# A helical minibinder against a histidine kinase/HSP90-like ATPase domain

The starting design is a 64-residue minibinder that lays two helices against a mostly helical face of its target, a histidine kinase/HSP90-like ATPase domain-containing protein.

Target sequence: MSTARQTRPADGTGVRSAAGARAHAEATVRARWDSEGRTPHQQDMIDLSLVVSELVTNAILHGGGLAGFEVRTTGEGVRISVHDHSDVIPEAAGGTGELPAVHRGSGYGWPLVIRLARDIDVRRRPGGGKTVSVLVPLRDAPA

Starting binder sequence: MSERIRETLRELTRRMRRDLRKLEEVLERPPSEDADREIAKALYRIEEDAEQIDEIIRKWRRSQ

On the binder's first helix, Arg4, Glu11 and Arg15 form salt bridges with target Asp47, Arg115 and Glu54, respectively. Binder Thr8 and Leu12 rest on target Leu50, while Ile5 and the second helix's Ile56 meet target Ile46.

Elsewhere on that second helix, Lys41, Tyr44 and Arg45 gather around target Leu61. Binder Glu48, Glu51, Gln52 and Glu55 surround target Arg22, and binder Lys59 pairs with target Glu26.

All structures and binding outcomes here are predictions, with no experimental measurements behind them. Each mutant is compared with its parent, the best design so far, and mutations always refer to the binder.

## Arg4→Leu, Thr8→Trp and Leu12→Met

Assume Arg4→Leu, Thr8→Trp and Leu12→Met are introduced. Is binding predicted to drop? Yes, sharply.

The mutant cannot be placed reliably on the target. Leucine cannot keep Arg4's salt bridge to target Asp47, and tryptophan may crowd target Leu50, but the three effects cannot be separated.

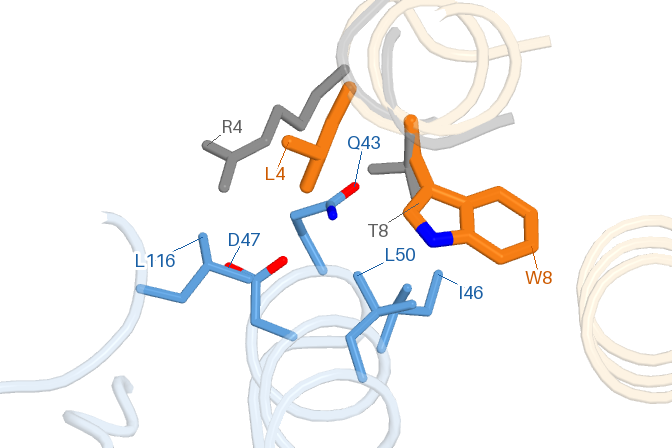
Arg4→Leu and Thr8→Trp are overlaid on the parent's pose, with old side chains gray, new ones orange and target residues, including Asp47 and Leu50, blue. Each close-up shows one of several predicted models, with close polar atoms joined by dashes; the text follows the consensus of the predictions, so the two can differ.

## Ile56→Leu

Is predicted binding gained or reduced with Ile56→Leu? It is reduced.

Both side chains lie against target Ile46, and binder Lys41 even gains contact with target His62. The contacts do not explain the loss, though isoleucine's branching may fit better.

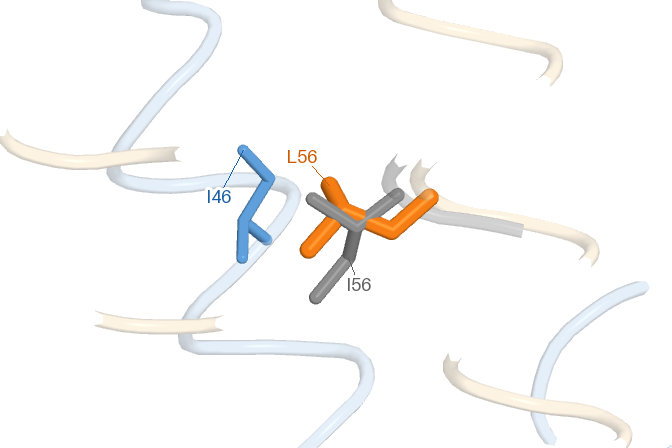
Ile56→Leu is shown beside target Ile46.

## Arg4→Lys, Glu38→Arg and Lys41→Leu

Which way does binding move with Arg4→Lys, Glu38→Arg and Lys41→Leu? Steeply downward, in the prediction.

No dependable bound arrangement emerges. Lysine keeps the positive charge facing target Asp47, and Glu38 has no stable target contact to lose, while leucine removes a charge beside target Leu61. Any of the three could contribute.

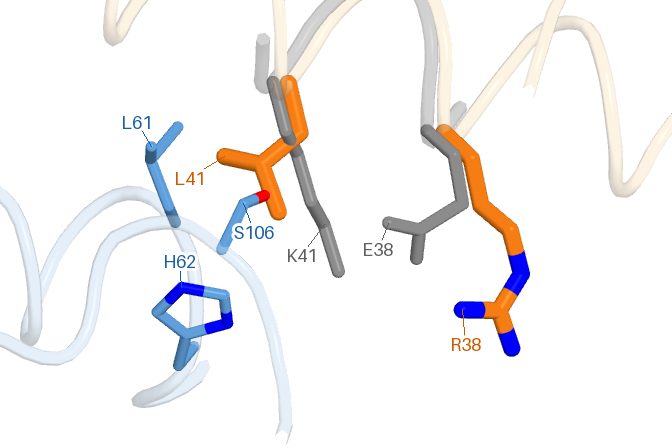
Lys41→Leu and Glu38→Arg are overlaid on the parent's pose near target Leu61, His62 and Ser106.

## Thr8→Ser

Suppose Thr8→Ser is made. Is binding expected to fall? Yes, by a large margin.

Threonine sits against target Leu50, whereas serine, one methyl group smaller, only grazes it. That small piece of nonpolar packing appears to matter for seating the first helix.

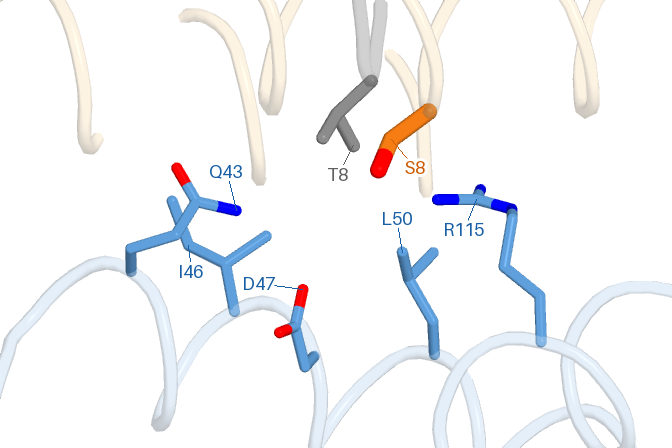
Thr8→Ser is shown with target Ile46, Asp47 and Leu50.

## Ile5→Leu, Asp19→Asn and Gln52→Thr

Is binding gained or reduced with Ile5→Leu, Asp19→Asn and Gln52→Thr? The prediction is a reduction.

Leu5 still meets target Ile46, and Asn19 just brushes target Ser106. The shorter Thr52 loses glutamine's hydrogen bond to target Ser53 and most of its contact with target Arg22, a plausible cost. Binder Arg45 also leaves target Leu61, and binder Asp49 approaches the like-charged target Glu54.

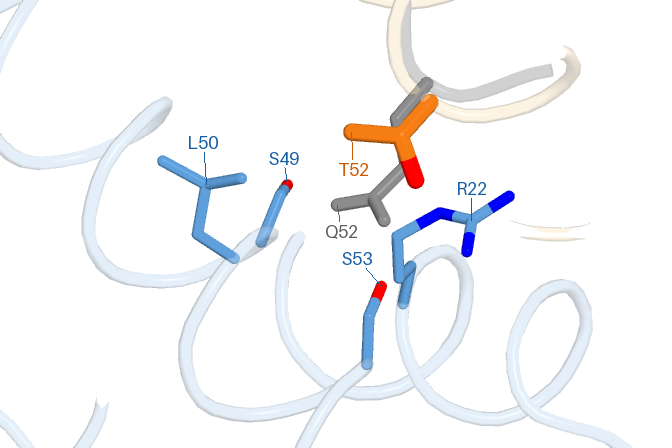
Gln52→Thr is shown with target Arg22, Leu50 and Ser53.

## Arg4→Asn

For the Arg4→Asn mutant, in which direction does predicted binding change? Downward.

Asparagine keeps the contact with target Gln43, but it is short and neutral, so the salt bridge to target Asp47 disappears. This suggests that the charge pair helps hold the first helix.

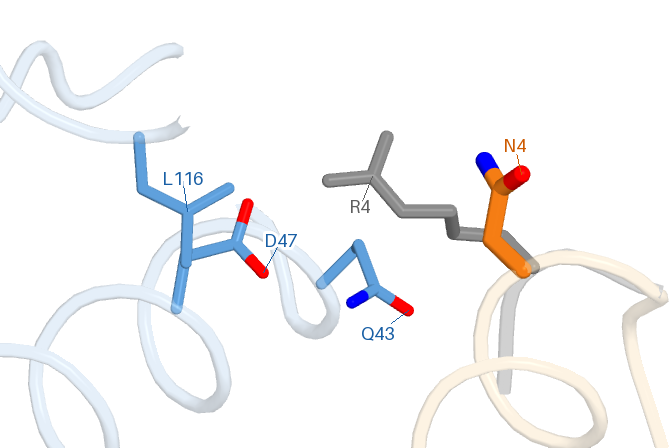
Arg4→Asn is shown beside target Gln43 and Asp47.

## Tyr44→Val

Assume Tyr44→Val is introduced. Does modelled binding drop? Yes, it does.

The tyrosine ring spans target Thr57, Ile60 and Leu61, while valine reaches only Leu61. Binder Glu48 gains contact with target Ser53, and binder Ser63 hydrogen-bonds to target Gln42, apparently without making up for the uncovered surface.

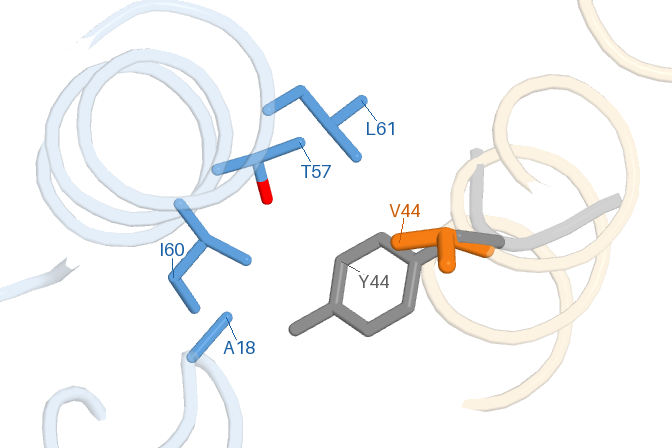
Tyr44→Val is shown with target Thr57, Ile60 and Leu61.

## Arg4→Glu, Glu55→Lys and Ile56→Glu

Do Arg4→Glu, Glu55→Lys and Ile56→Glu strengthen or weaken binding? They are predicted to weaken it greatly.

The binder's position becomes uncertain. Judging from the parent, each change could hurt: Glu4 would face the acidic target Asp47, Lys55 the basic target Arg22, and Glu56 would put a charge against the nonpolar target Ile46.

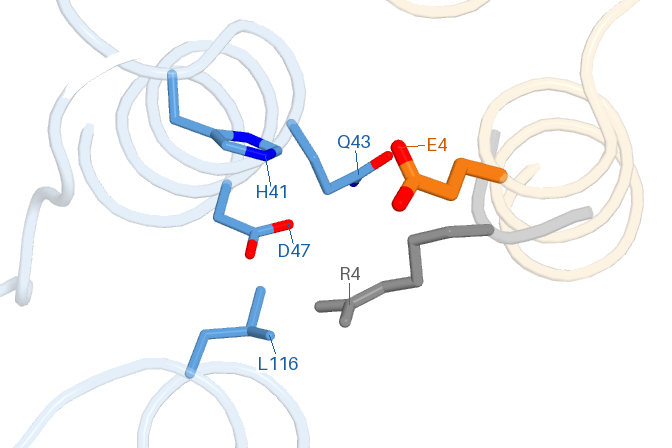
Arg4→Glu is overlaid on the parent's pose near target Gln43 and Asp47.

## Arg15→Asn, Glu38→Gln and Lys41→Ile

Where does binding go with Arg15→Asn, Glu38→Gln and Lys41→Ile? Computed binding goes far down.

Position 15 trades its salt bridge with target Glu54 for a faint touch on target Tyr108, and binder Gln52 loses its packing against target Arg22. Gln38 makes no lasting contact, and Ile41 still meets target Leu61. The lost charges at 15 and 41 are both possible causes.

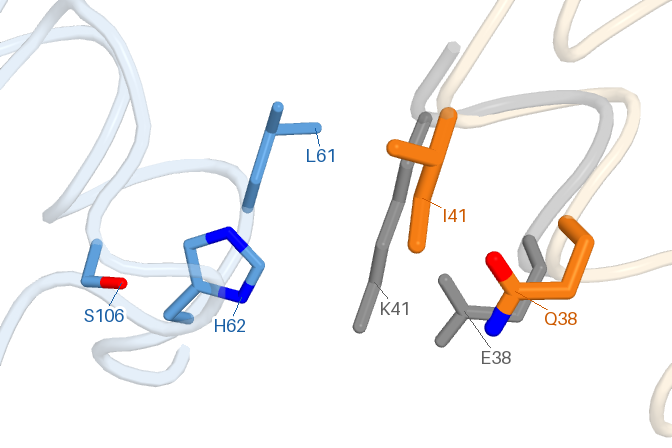
Lys41→Ile and Glu38→Gln are shown with target Leu61, His62 and Ser106.

## Lys41→Leu

Suppose Lys41→Leu is made alone. Is binding predicted to drop? Yes, substantially.

Leucine looks like a natural partner for target Leu61 and contacts it just as lysine does, yet binder Arg45 loses its own hold on that residue. The mutation may disturb neighboring packing, although the contacts hardly account for so large a loss.

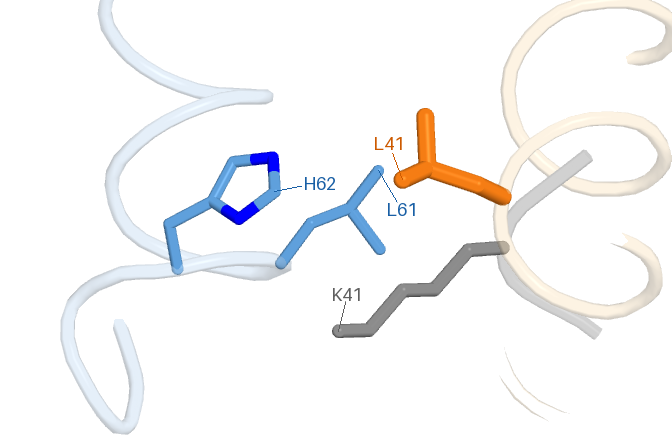
Lys41→Leu is shown beside target Leu61 and His62.

## Gln52→Asn, Glu55→Trp and Ile56→Val

Is binding gained or reduced with Gln52→Asn, Glu55→Trp and Ile56→Val? It is much reduced in the prediction.

Asn52 hydrogen-bonds to target Arg22 and Ser53, Trp55 lies against target Glu26 and Ser49, and Val56 stays on target Ile46. However, Glu55's salt bridge to target Arg22 is gone, and binder Lys59 nears the positive target Arg30. These electrostatic costs may outweigh the new contacts.

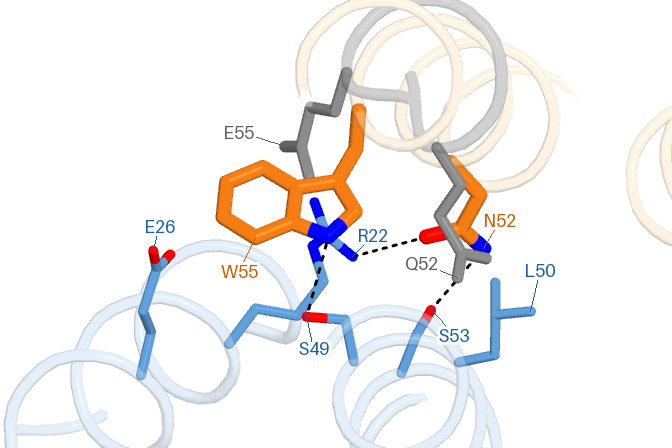
Gln52→Asn and Glu55→Trp are shown with target Arg22, Glu26, Ser49 and Ser53.

## Glu48→Asn

For the Glu48→Asn mutant, which way does predicted binding move? Upward, and this mutant becomes the parent.

Glutamate touches target Ala18 and forms a salt bridge with target Arg22. Asparagine instead hydrogen-bonds to target Arg22 and Ser53. With binder Glu51 and Glu55 already offering negative charge, a neutral amide that can both donate and accept hydrogen bonds may be more useful here. The gain comes despite binder Asp49 approaching target Glu54.

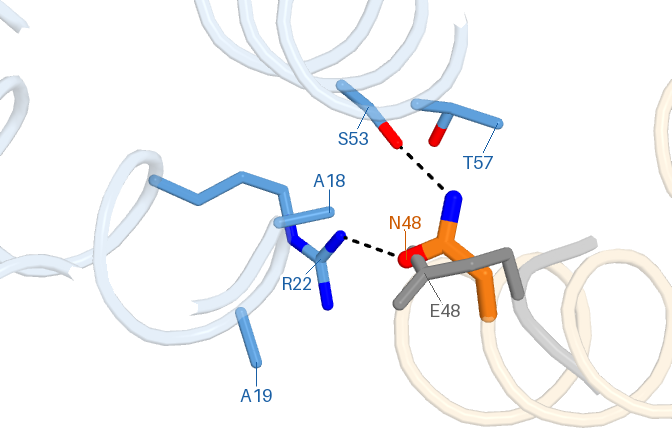
Glu48→Asn is shown with target Ala18, Arg22 and Ser53.

## Lys41→Leu alongside Asn48

Assume Lys41→Leu is introduced into this new parent. Is binding expected to drop? Yes, it is.

Leu41 again keeps the contact with target Leu61. This time binder Tyr44 loses a hydrogen bond that the parent makes to the backbone of target Ala18. In both backgrounds, leucine seems to unsettle a neighbor without adding a partner of its own.

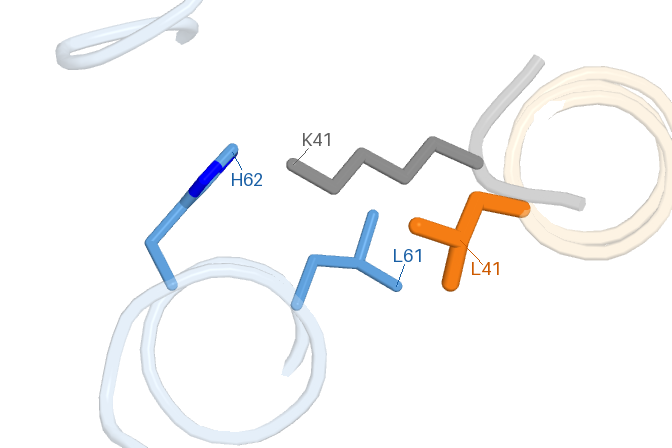
Lys41→Leu is shown with target Leu61 and His62.

## Thr13→Ile, Tyr44→Val and Gln52→Leu

Do Thr13→Ile, Tyr44→Val and Gln52→Leu raise or lower predicted binding? They lower it.

Position 13 has no steady partner either way. Val44 keeps only target Leu61. Leu52 packs broadly, including against target Leu50, but binder positions 52 and 48 both lose their hydrogen bonds to target Ser53. New contacts, such as binder Arg15 and Arg45 on target Tyr108, seem insufficient compensation.

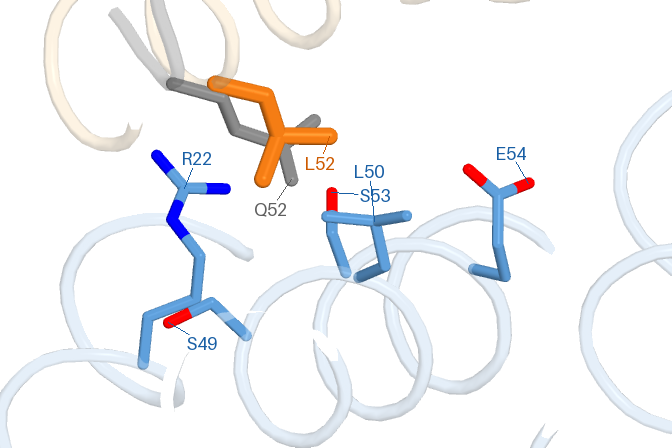
Gln52→Leu is shown with target Arg22, Ser49, Leu50 and Ser53.

## Tyr44→Trp, Arg45→Leu and Glu51→Asp

In which direction do Tyr44→Trp, Arg45→Leu and Glu51→Asp shift binding? Downward, as modelled.

Trp44 covers target Ala18, Thr57 and Ile60 but gives up target Leu61 and tyrosine's hydrogen bond. Leu45 keeps target Leu61 while losing a hydrogen bond to the backbone of target Ser106. The shorter Asp51 scarcely reaches target Arg22. Each mutation removes a polar link, so the cost may be shared.

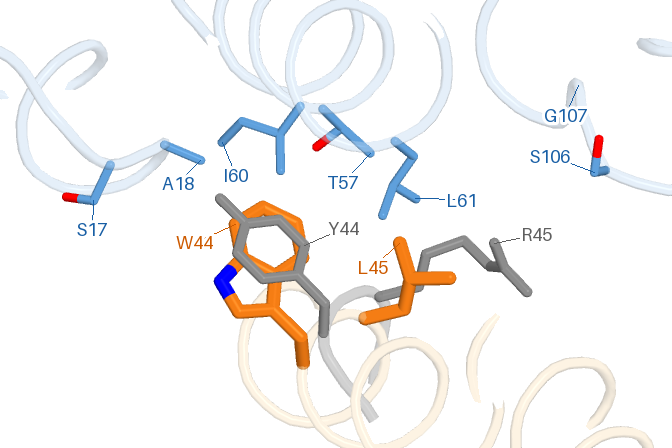
Tyr44→Trp and Arg45→Leu are shown with target Ala18, Thr57, Ile60, Leu61 and Ser106.

## Tyr44→His, Arg45→Leu and Gln52→Tyr

Suppose Tyr44→His, Arg45→Leu and Gln52→Tyr are combined. Is binding predicted to fall? Yes, severely.

There is no trustworthy complex to inspect. Histidine offers less surface to target Ile60 and Leu61, leucine cannot keep arginine's bond to target Ser106, and tyrosine may be too bulky between target Arg22 and Ser53.

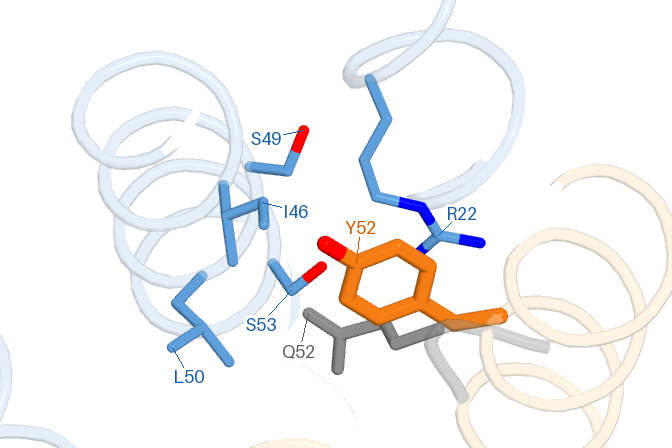
Gln52→Tyr is overlaid on the parent's pose near target Arg22, Leu50 and Ser53.

## Arg15→Lys, Glu51→Gln and Lys59→Met

Is binding gained or reduced with Arg15→Lys, Glu51→Gln and Lys59→Met? A gain is predicted, and all three mutations pass into the parent.

Each position gives up a salt bridge. Lys15 only skims target Glu54 and Tyr108, and Gln51 lightly touches target Ala19 and Arg22. Position 59 releases target Glu26 and makes a backbone hydrogen bond with target Gln42.

Binder Arg62 now pairs with target Glu26, although it lies near the positive target Arg30, and binder Asp49 no longer sits close to target Glu54. This rearrangement of charges may explain the gain, but no single mutation can be credited.

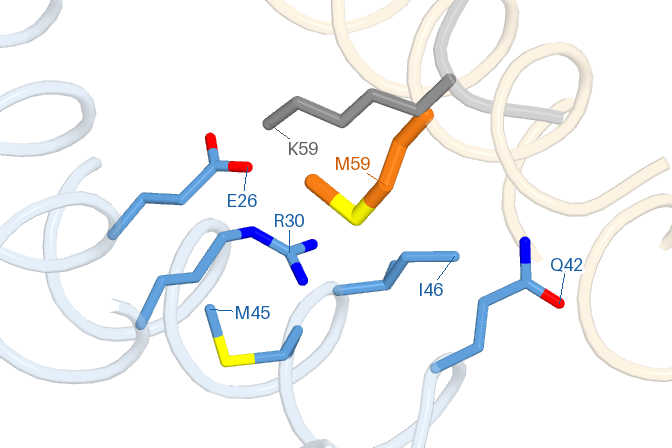
Lys59→Met is shown with target Glu26, Arg30 and Gln42.

## Lys41→Glu

For the Lys41→Glu mutant, which way does predicted binding move? Neither way: it stays about level, and the parent keeps Lys41.

Glutamate still rests on target Leu61, while binder Arg4 comes near the like-charged target Arg139. Since charge reversal is tolerated and leucine is not, this position may suit a flexible stem with a polar tip of either sign.

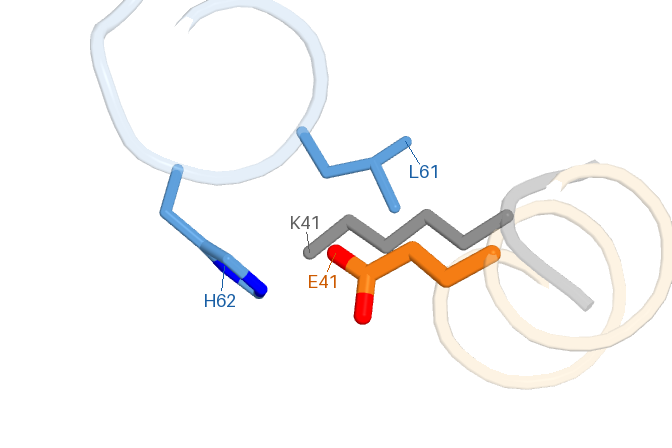
Lys41→Glu is shown beside target Leu61 and His62.

## The resulting design

The best design carries Arg15→Lys, Glu48→Asn, Glu51→Gln and Lys59→Met. It is predicted to bind far better than the starting design, and its interface is modelled with confidence.

Final binder sequence: MSERIRETLRELTRKMRRDLRKLEEVLERPPSEDADREIAKALYRIENDAQQIDEIIRMWRRSQ

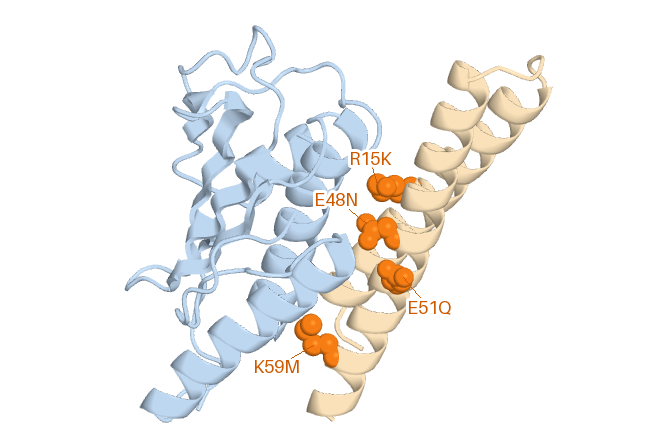
The whole final complex is shown with the target pale blue, the binder pale orange and the side chains that differ from the start as orange spheres.

## What this target wants from a binder

On the binder's first helix, the predictions favor Arg4 opposite target Asp47 and threonine over serine at position 8, although Thr8 is not a steady contact in the final complex. Binder Ile5, Leu12 and Ile56 cover target Ile46 and Leu50, with isoleucine preferred over leucine at 56. Binder Glu11 keeps its bridge to target Arg115, but its contribution is untested.

On the second helix, they favor the broad Tyr44 ring across target Thr57, Ile60 and Leu61, flanked by Arg45 and either lysine or glutamate at 41. Target Arg22 and Ser53 appear best served by the binder's amides Asn48 and Gln52, with Glu55 supplying a charge partner. Near the helix's end, Met59, Arg62 and Ser63 engage target Gln42 and Glu26. Support for the choices at binder positions 15, 45, 51, 52, 55 and 59 comes only from combined mutations.

The predictions argue against leucine at 41, shrinking the side chains at 4, 8 or 44, and combining charge reversals at 4 and 55 with a charge at 56. They also caution against treating every salt bridge as essential, since both predicted improvements give up at least one and form hydrogen bonds instead.